Designing a minibinder against a Thioclava histidine kinase

The target is a histidine kinase from an unclassified Thioclava, possibly just one domain of it.

Target sequence: MKASETSNLLLVDPARELPSSLKEISGQAIQVLQYDQITAQKMVKLRPELVLAPLLSERFDILDLAKRLEEFGFTGKLRAYSRPLPNISAIRQEVRAAHPQLDFDIFTLPVDEFRDN

Starting design: LEYLFYASIILFDKAKDASDEEADVLLEQFERLYRRIEEAKEEVTDERLRRQFDRMMERIQRQIDYFRRRRNQ

Predicted complex (target, then binder):
């Protein structure tokens, strides 16, 4: 089975040091778009299973992104990342309530209350 | 620099429901990620950022330990 043919990760508005080496480490082909480049045609072509994005940027917040993704038919995993914030649980619940069709979660860097695996 | 954190998130998410077959691949990936973060930390002088790397390495080590134990069971 060729996992790279089914690579389905979209990274939105990454920091500038984005990397061929991320593919090596993660084992997935990574597609990168800026928020404004996300279109219905791109989503159909890329067919990501996972979208990874900052919780906030100067151009959008995660609610803006979730809405755009749903408008374009995305129903997969949406994962936000941010620095620790006191209200992460409230944000998680707000996005999940507004977009129940998405599998939404937030990761904090470098501290997370747990992903005890 | 920041791509190491993205890689961490990707691997943590995969680890949540890894099959036995995926587990060996993930173990290798976590071990490689640990080394890459350790190497990146050597070039960092900001103590706050160094502590963030240390905390991330601790989380990754816990995954490594978990998958090593899982393999042995």
């Amino acid at each position: 089975m060729k996992a790279s043919e089914t690579s389905n990760l979209l990274l939105v508005d990454p920091a500038r040091e984005l990397p061929s080496s991320l593919k090596e480490i993660s084992g997935q082909a990574i597609q990168v778009l800026q928020y404004d480049q996300i279109t219905a045609q791109k989503m159909v072509k890329l067919r990501p299973e996972l979208v990874l994005a900052p919780l906030l940027s100067e151009r959008f917040d995660i609610l803006d992104l979730a809405k755009r993704l749903e408008e374009f038919g995305f129903t997969g995993k949406l994962r936000a990342y941010s620095r620790p914030l006191p209200n992460i649980s409230a944000i998680r619940q707000e996005v999940r309530a507004a977009h129940p069709q998405l599998d939404f979660d937030i990761f904090t860097l470098p501290v997370d209350e747990f992903r005890d695996n | 620099l920041e791509y190491l954190f993205y890689a961490s998130i990707i691997l943590f998410d995969k680890a949540k429901d890894a099959s036995d077959e995926e587990a060996d691949v993930l173990l290798e990936q976590f071990e490689r990620l640990y080394r890459r973060i350790e190497e990146a930390k050597e070039e960092v002088t900001d103590e706050r950022l160094r502590r963030q790397f240390d905390r991330m390495m601790e989380r990754i080590q816990r995954q490594i330990d978990y998958f090593r134990r899982r393999r042995n069971q």

The binder has 73 residues and three helices. Helix 1 lays Phe5, Tyr6, Ile9 and Ile10 across a largely hydrophobic face that includes target Leu9, Leu11, Leu52, Tyr81, Phe107 and Leu109, while binder Asp13 pairs with target Lys77 and Arg79. Helix 2 meets target Glu24 to Ser26, and helix 3 rests on target Pro110.

All structures and effects described here are computed predictions for the interface, not measurements. Each variant adds mutations to the template, the best design so far. Residues belong to the binder unless assigned to the target.

1. E2I+Q52M+R59H is predicted to destabilize the complex. In the template, Glu2 lies against target Ala15, Gln52 meets target Pro110, and Arg59 grazes target Thr108 and Pro110. The variant cannot be placed reliably, so its contacts offer no explanation.

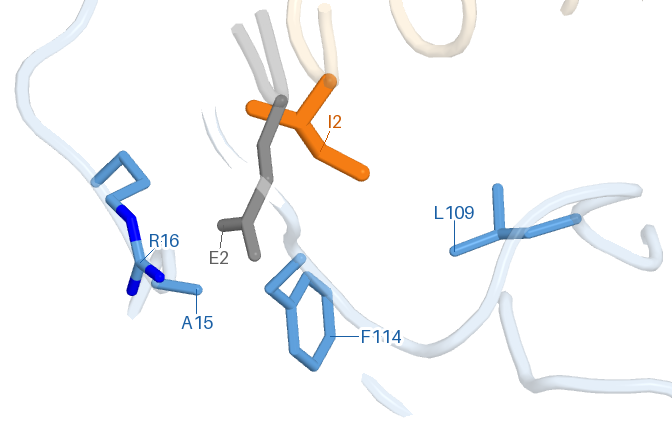
E2I, with the old side chain in gray, the new one in orange and target Ala15, Arg16, Leu109 and Phe114 in blue. In every panel, a dashed line is a polar contact in that particular model; only those that persist from model to model count as bonds in the text.

2. E2L+L11F is also predicted to destabilize the complex. It again puts a hydrophobic residue in place of the glutamate beside target Ala15, and it enlarges binder Leu11, which only skims target Ile25 and Ser26. Without a dependable pose, the cause stays open.

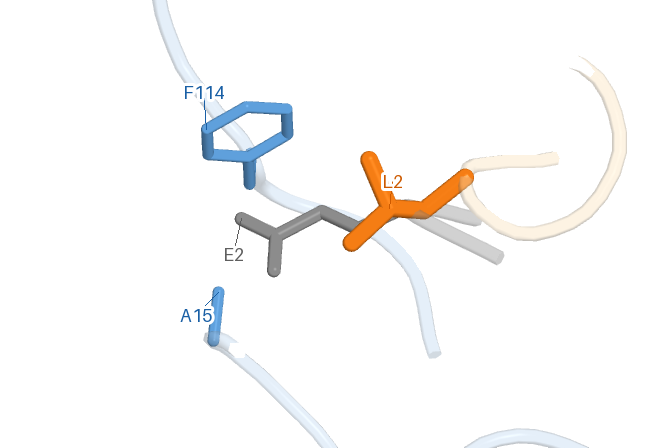
E2L beside target Ala15 and Phe114.

3. F5Y+K16R+L49K is predicted to stabilize the complex and becomes the template. Like the lysine before it, binder Arg16 sits near the positive target Arg79, but it adds a salt bridge to target Asp105 and packing against target Phe107. Its broad guanidinium group suits both roles and may explain the gain. Tyr5 keeps the contact with target Leu109, which Met56 now also reaches, while position 49 has no lasting contact.

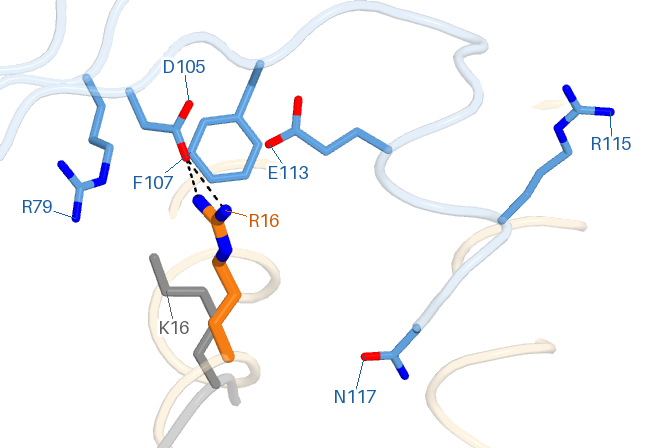
K16R with target Arg79, Asp105 and Phe107.

4. With E2A+L33K+R36K, the prediction is strong destabilization. No reliable pose emerges, but the template suggests reasons. Alanine cannot reproduce glutamate's side-chain hydrogen bonding, and Glu2 bonds to the backbone of target Ala15 and Arg16. L33K puts a charge where leucine covered target Ile25, and R36K alters the salt-bridge partner of target Glu24.

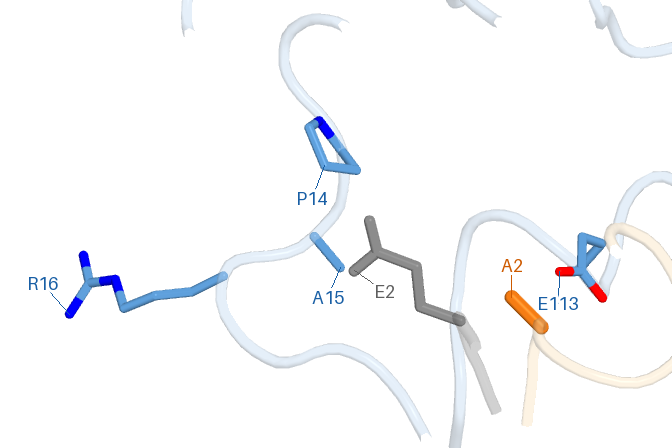
E2A near target Pro14, Ala15 and Arg16.

5. L1P+E2M+R36F leaves predicted stability about the same, and the template stands. Met2 trades the backbone hydrogen bonds for packing against target Tyr81 and Phe114. Phe36 stays on target Ile25 but cannot pair with target Glu24, and Pro1 finds no steady partner. New contacts may roughly offset the lost polar ones.

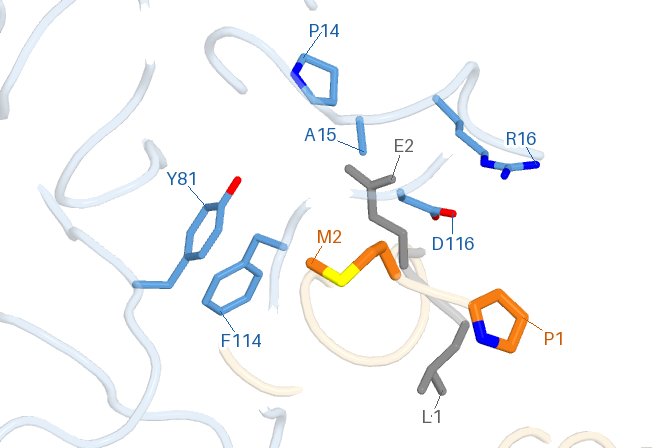
E2M and L1P with target Ala15, Arg16, Tyr81 and Phe114.

6. Y6I+R62Q is predicted to stabilize the complex, and both mutations are kept. Ile6 still touches target Leu11, Leu22, Leu52 and Tyr81, but gives up the tyrosine's hydrogen bond to target Tyr81 and its reach to target Pro14 and Leu18. Position 62 stays off the interface. A compact aliphatic group may fit this hydrophobic patch better, though the contacts alone do not explain the gain.

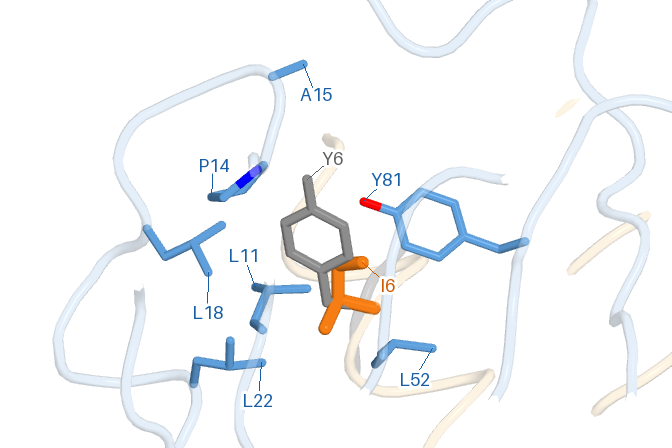
Y6I among target Leu11, Leu22, Leu52 and Tyr81.

7. The pair L1P+Q52N is predicted to stabilize the complex and gives the new template. Gln52 touched target Pro110 and Val111 and hydrogen-bonded to target Asp112. The shorter Asn52 stays on target Val111 and bonds to the backbone of target Asp112, which also gains a salt bridge from Arg55. Met56 reaches target Val111 and Phe12 reaches target Leu109, suggesting a closer fit along this stretch. Pro1 merely brushes target Asn117, and Ile6 leaves target Leu22.

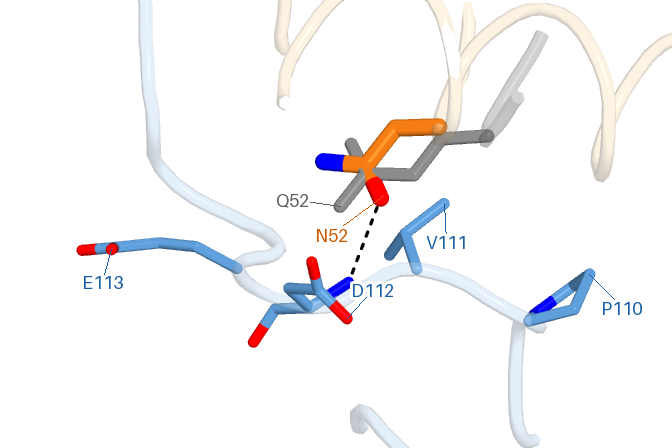
Q52N beside target Pro110, Val111, Asp112 and Glu113.

8. I6L+E42A+Q62A is predicted to destabilize the complex. Ile6 now packs only against target Leu11, and leucine adds target Tyr81 and Phe114. However, the links from Asn52 and Arg55 to target Asp112 break, and Phe12 leaves target Leu109. Positions 42 and 62 have no steady contacts, so leucine's different branching may be unsettling the fit elsewhere.

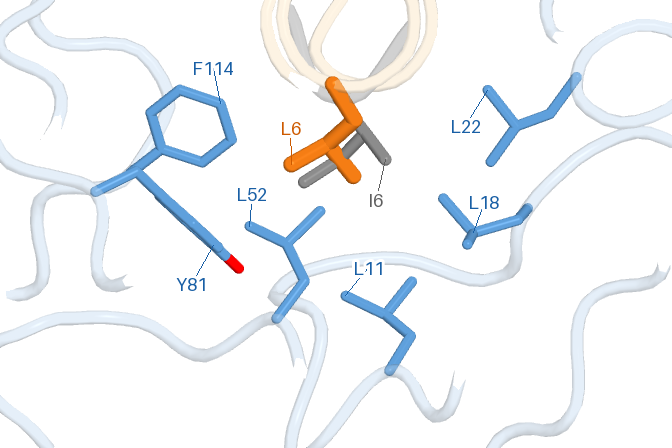
I6L with target Leu11, Tyr81 and Phe114.

9. For I6L+V25T, a large destabilization is predicted. Position 6 moves from target Leu11 to target Tyr81, while Ile9 loses target Leu52 and Tyr5 loses target Phe114. A new salt bridge from Asp17 to target Lys77 apparently cannot compensate. Thr25 is off the interface, though it could affect the binder's own fold.

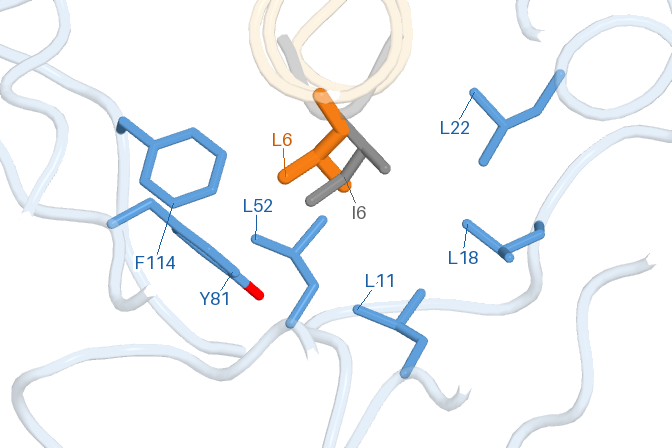
I6L among target Leu11, Leu52 and Tyr81.

10. L11M+R36E+R55F is predicted to destabilize the complex greatly. Met11 and Glu36 retain the contacts with target Ser26 and Ile25, respectively. Phe55, however, loses both the arginine's packing on target Pro110 and its salt bridge to target Asp112. This is a plausible cost beside an acidic loop, although the mutation is not tested alone.

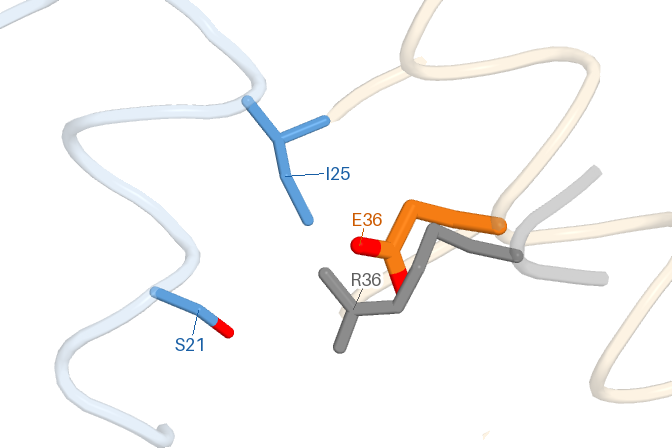
R36E near target Ser21 and Ile25.

11. R16F+Q29D+R59K yields a complex predicted to be less stable. Lys59 preserves the hydrogen bond to the backbone of target Thr108, and position 29 remains peripheral. The clearest loss is at Phe16, which holds neither target Asp105 nor target Phe107, suggesting that an aromatic ring cannot stand in for arginine here.

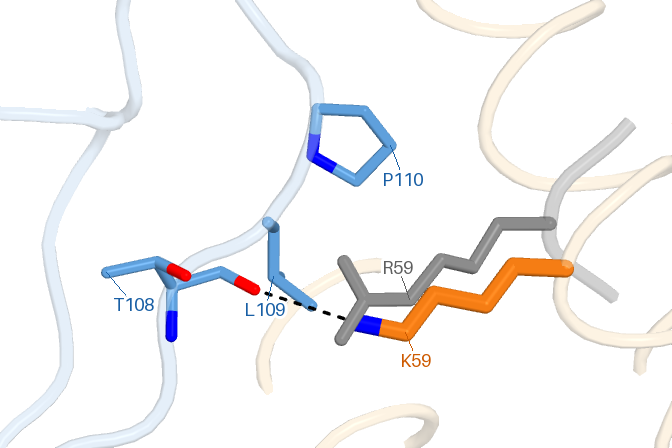
R59K alongside target Thr108, Leu109 and Pro110.

12. Y3S+L11A+R48I is predicted to destabilize the complex severely. Ser3 keeps target Pro19 but exchanges target Ile25 for Leu22, and Ala11 no longer reaches target Ser26. Ile48 forfeits the arginine's salt bridges to target Asp112 and Glu113. Smaller packing surfaces and lost charge pairing probably both contribute.

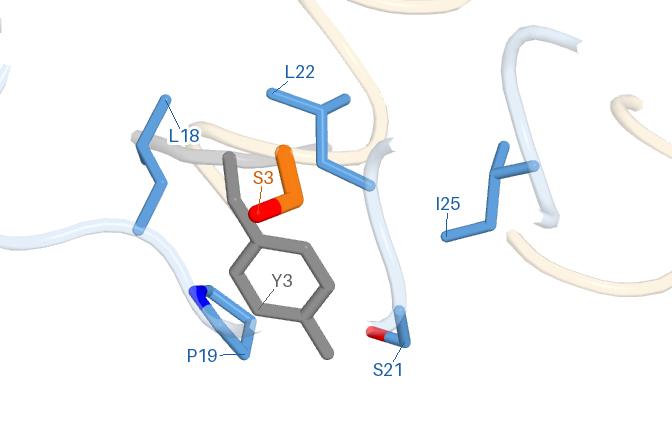
Y3S with target Pro19, Leu22 and Ile25.

13. With D13L+R36I+R59V, destabilization is predicted. Leu13 still lies against target Arg79 but cannot form the aspartate's salt bridges to target Lys77 and Arg79. Val59 swaps a hydrogen bond to the backbone of target Thr108 for contact with target Pro110, and Ile36 stays on target Ile25. Nonpolar contact seems a poor substitute for these polar links.

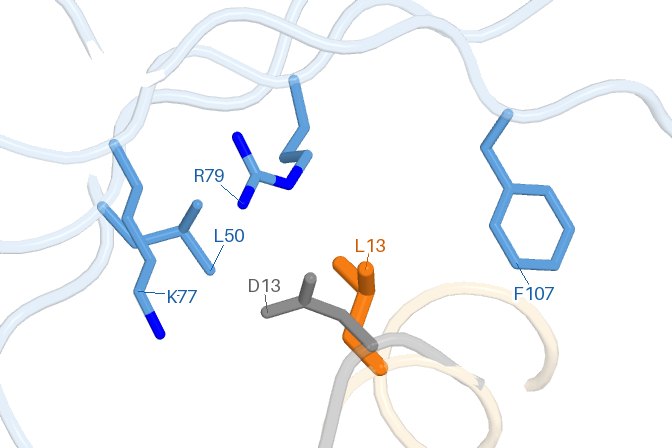
D13L facing target Leu50, Lys77, Arg79 and Phe107.

14. I6L+R36F is predicted to destabilize the complex. Phe36 keeps target Ile25, and Leu6 adds target Leu52 and Tyr81. Yet Ile9, Phe12 and Arg55 lose their links to target Leu52, Leu109 and Asp112, respectively. R36F appeared in a neutral variant, whereas I6L has accompanied a loss each time, so leucine is the likelier cause.

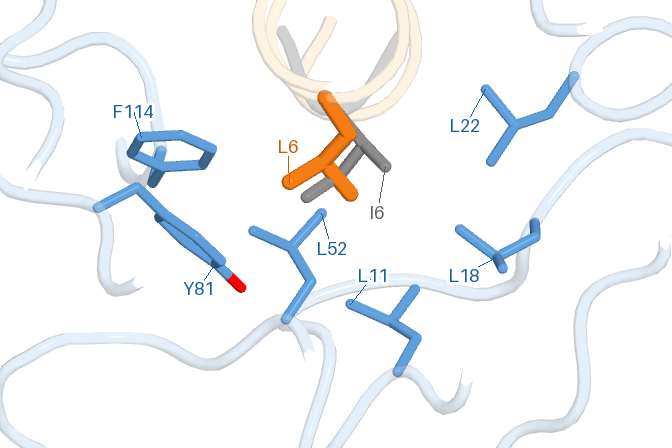
I6L beside target Leu11, Leu52 and Tyr81.

15. I9V+V44T+F53L is predicted to stabilize the complex and is carried forward. Val9, one carbon smaller than isoleucine, keeps target Leu52, Phe107 and Leu109 while releasing target Tyr81 and Phe114. Ile10 now reaches target Leu52 too, so the trim may let helix 1 settle better. Positions 44 and 53 make no lasting target contact but could act through the binder's fold.

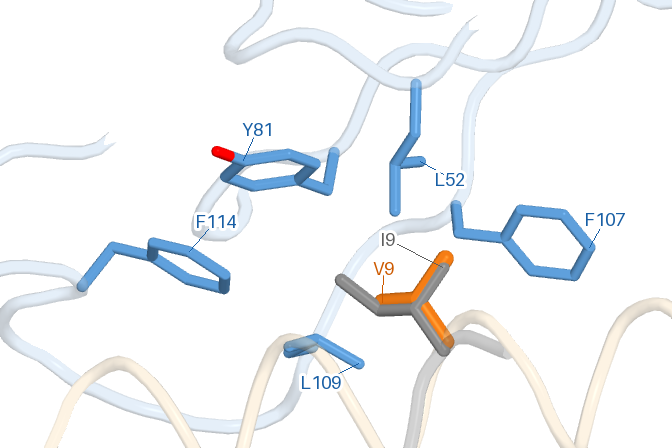
I9V among target Leu52, Tyr81, Phe107 and Leu109.

16. D13F+K49L is predicted to destabilize the complex sharply. Phe13 spreads over target Leu50, Lys77, Arg79 and Phe107 but deprives the basic residues of their acidic partner, probably a heavy cost. Position 49 loses a faint contact with target Asn117, and Asn52 and Arg55 lose their bonds to target Asp112.

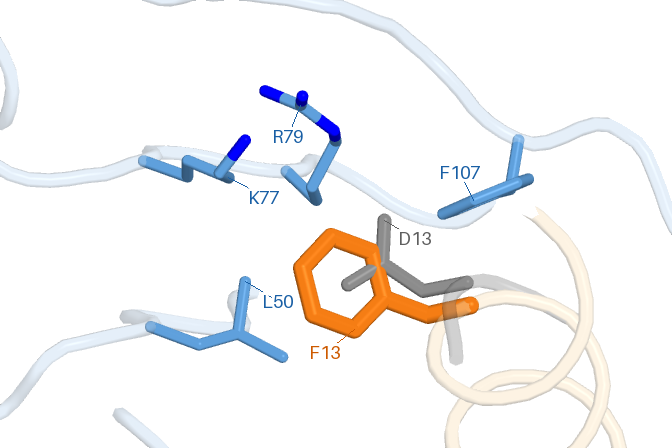
D13F with target Leu50, Lys77, Arg79 and Phe107.

17. For V9F+R16S+E22K, the prediction is strong destabilization. Phe9 keeps target Phe107 and Leu109 but exchanges target Leu52 for Thr108. The binder shifts, perhaps to accommodate the ring, and Glu2 leaves target Pro14 and Ala15. Ser16 loses the arginine's contacts with target Asp105 and Phe107, while position 22 stays off the interface.

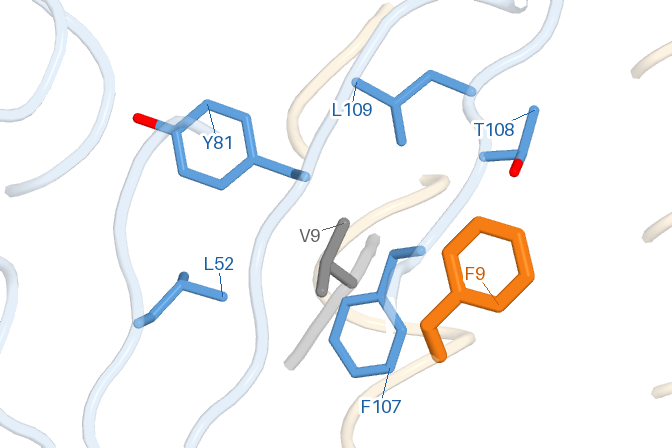
V9F with target Leu52, Phe107, Thr108 and Leu109.

The best design is variant 15, predicted to form a far more stable complex than the starting design, with a confidently modelled interface. It carries L1P+F5Y+Y6I+I9V+K16R+V44T+L49K+Q52N+F53L+R62Q.

Final sequence: PEYLYIASVILFDKARDASDEEADVLLEQFERLYRRIEEAKEETTDERKRRNLDRMMERIQQQIDYFRRRRNQ

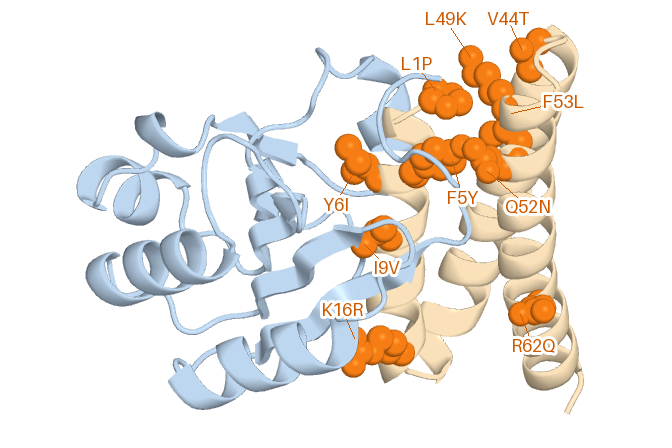
The final complex, with the target in pale blue, the binder in pale orange and side chains that differ from the start as orange spheres.

Because the mutations came in groups, preferences at single positions are inferences. The predictions favor a helix with compact, beta-branched side chains on the target's hydrophobic strands: Ile6 on target Leu11, and Val9 and Ile10 around target Leu52. Aromatic residues flank them, with Tyr3 on target Pro19 and Ile25, and Tyr5 and Phe12 on target Leu109.

Around this core, they favor matched polar groups. Asp13 pairs with target Lys77 and Arg79, binder Arg16 with target Asp105, and Arg48 and Arg55 with the acidic loop around target Asp112. Glu2, Asn52 and Arg59 hydrogen-bond to the target's backbone.

The predictions disfavor leucine at position 6, a bulky ring at 9, and hydrophobic replacements for the charges at 13, 16, 48 and 55. Extra contact at one position is not enough for a predicted gain when it comes with lost packing and salt bridges elsewhere.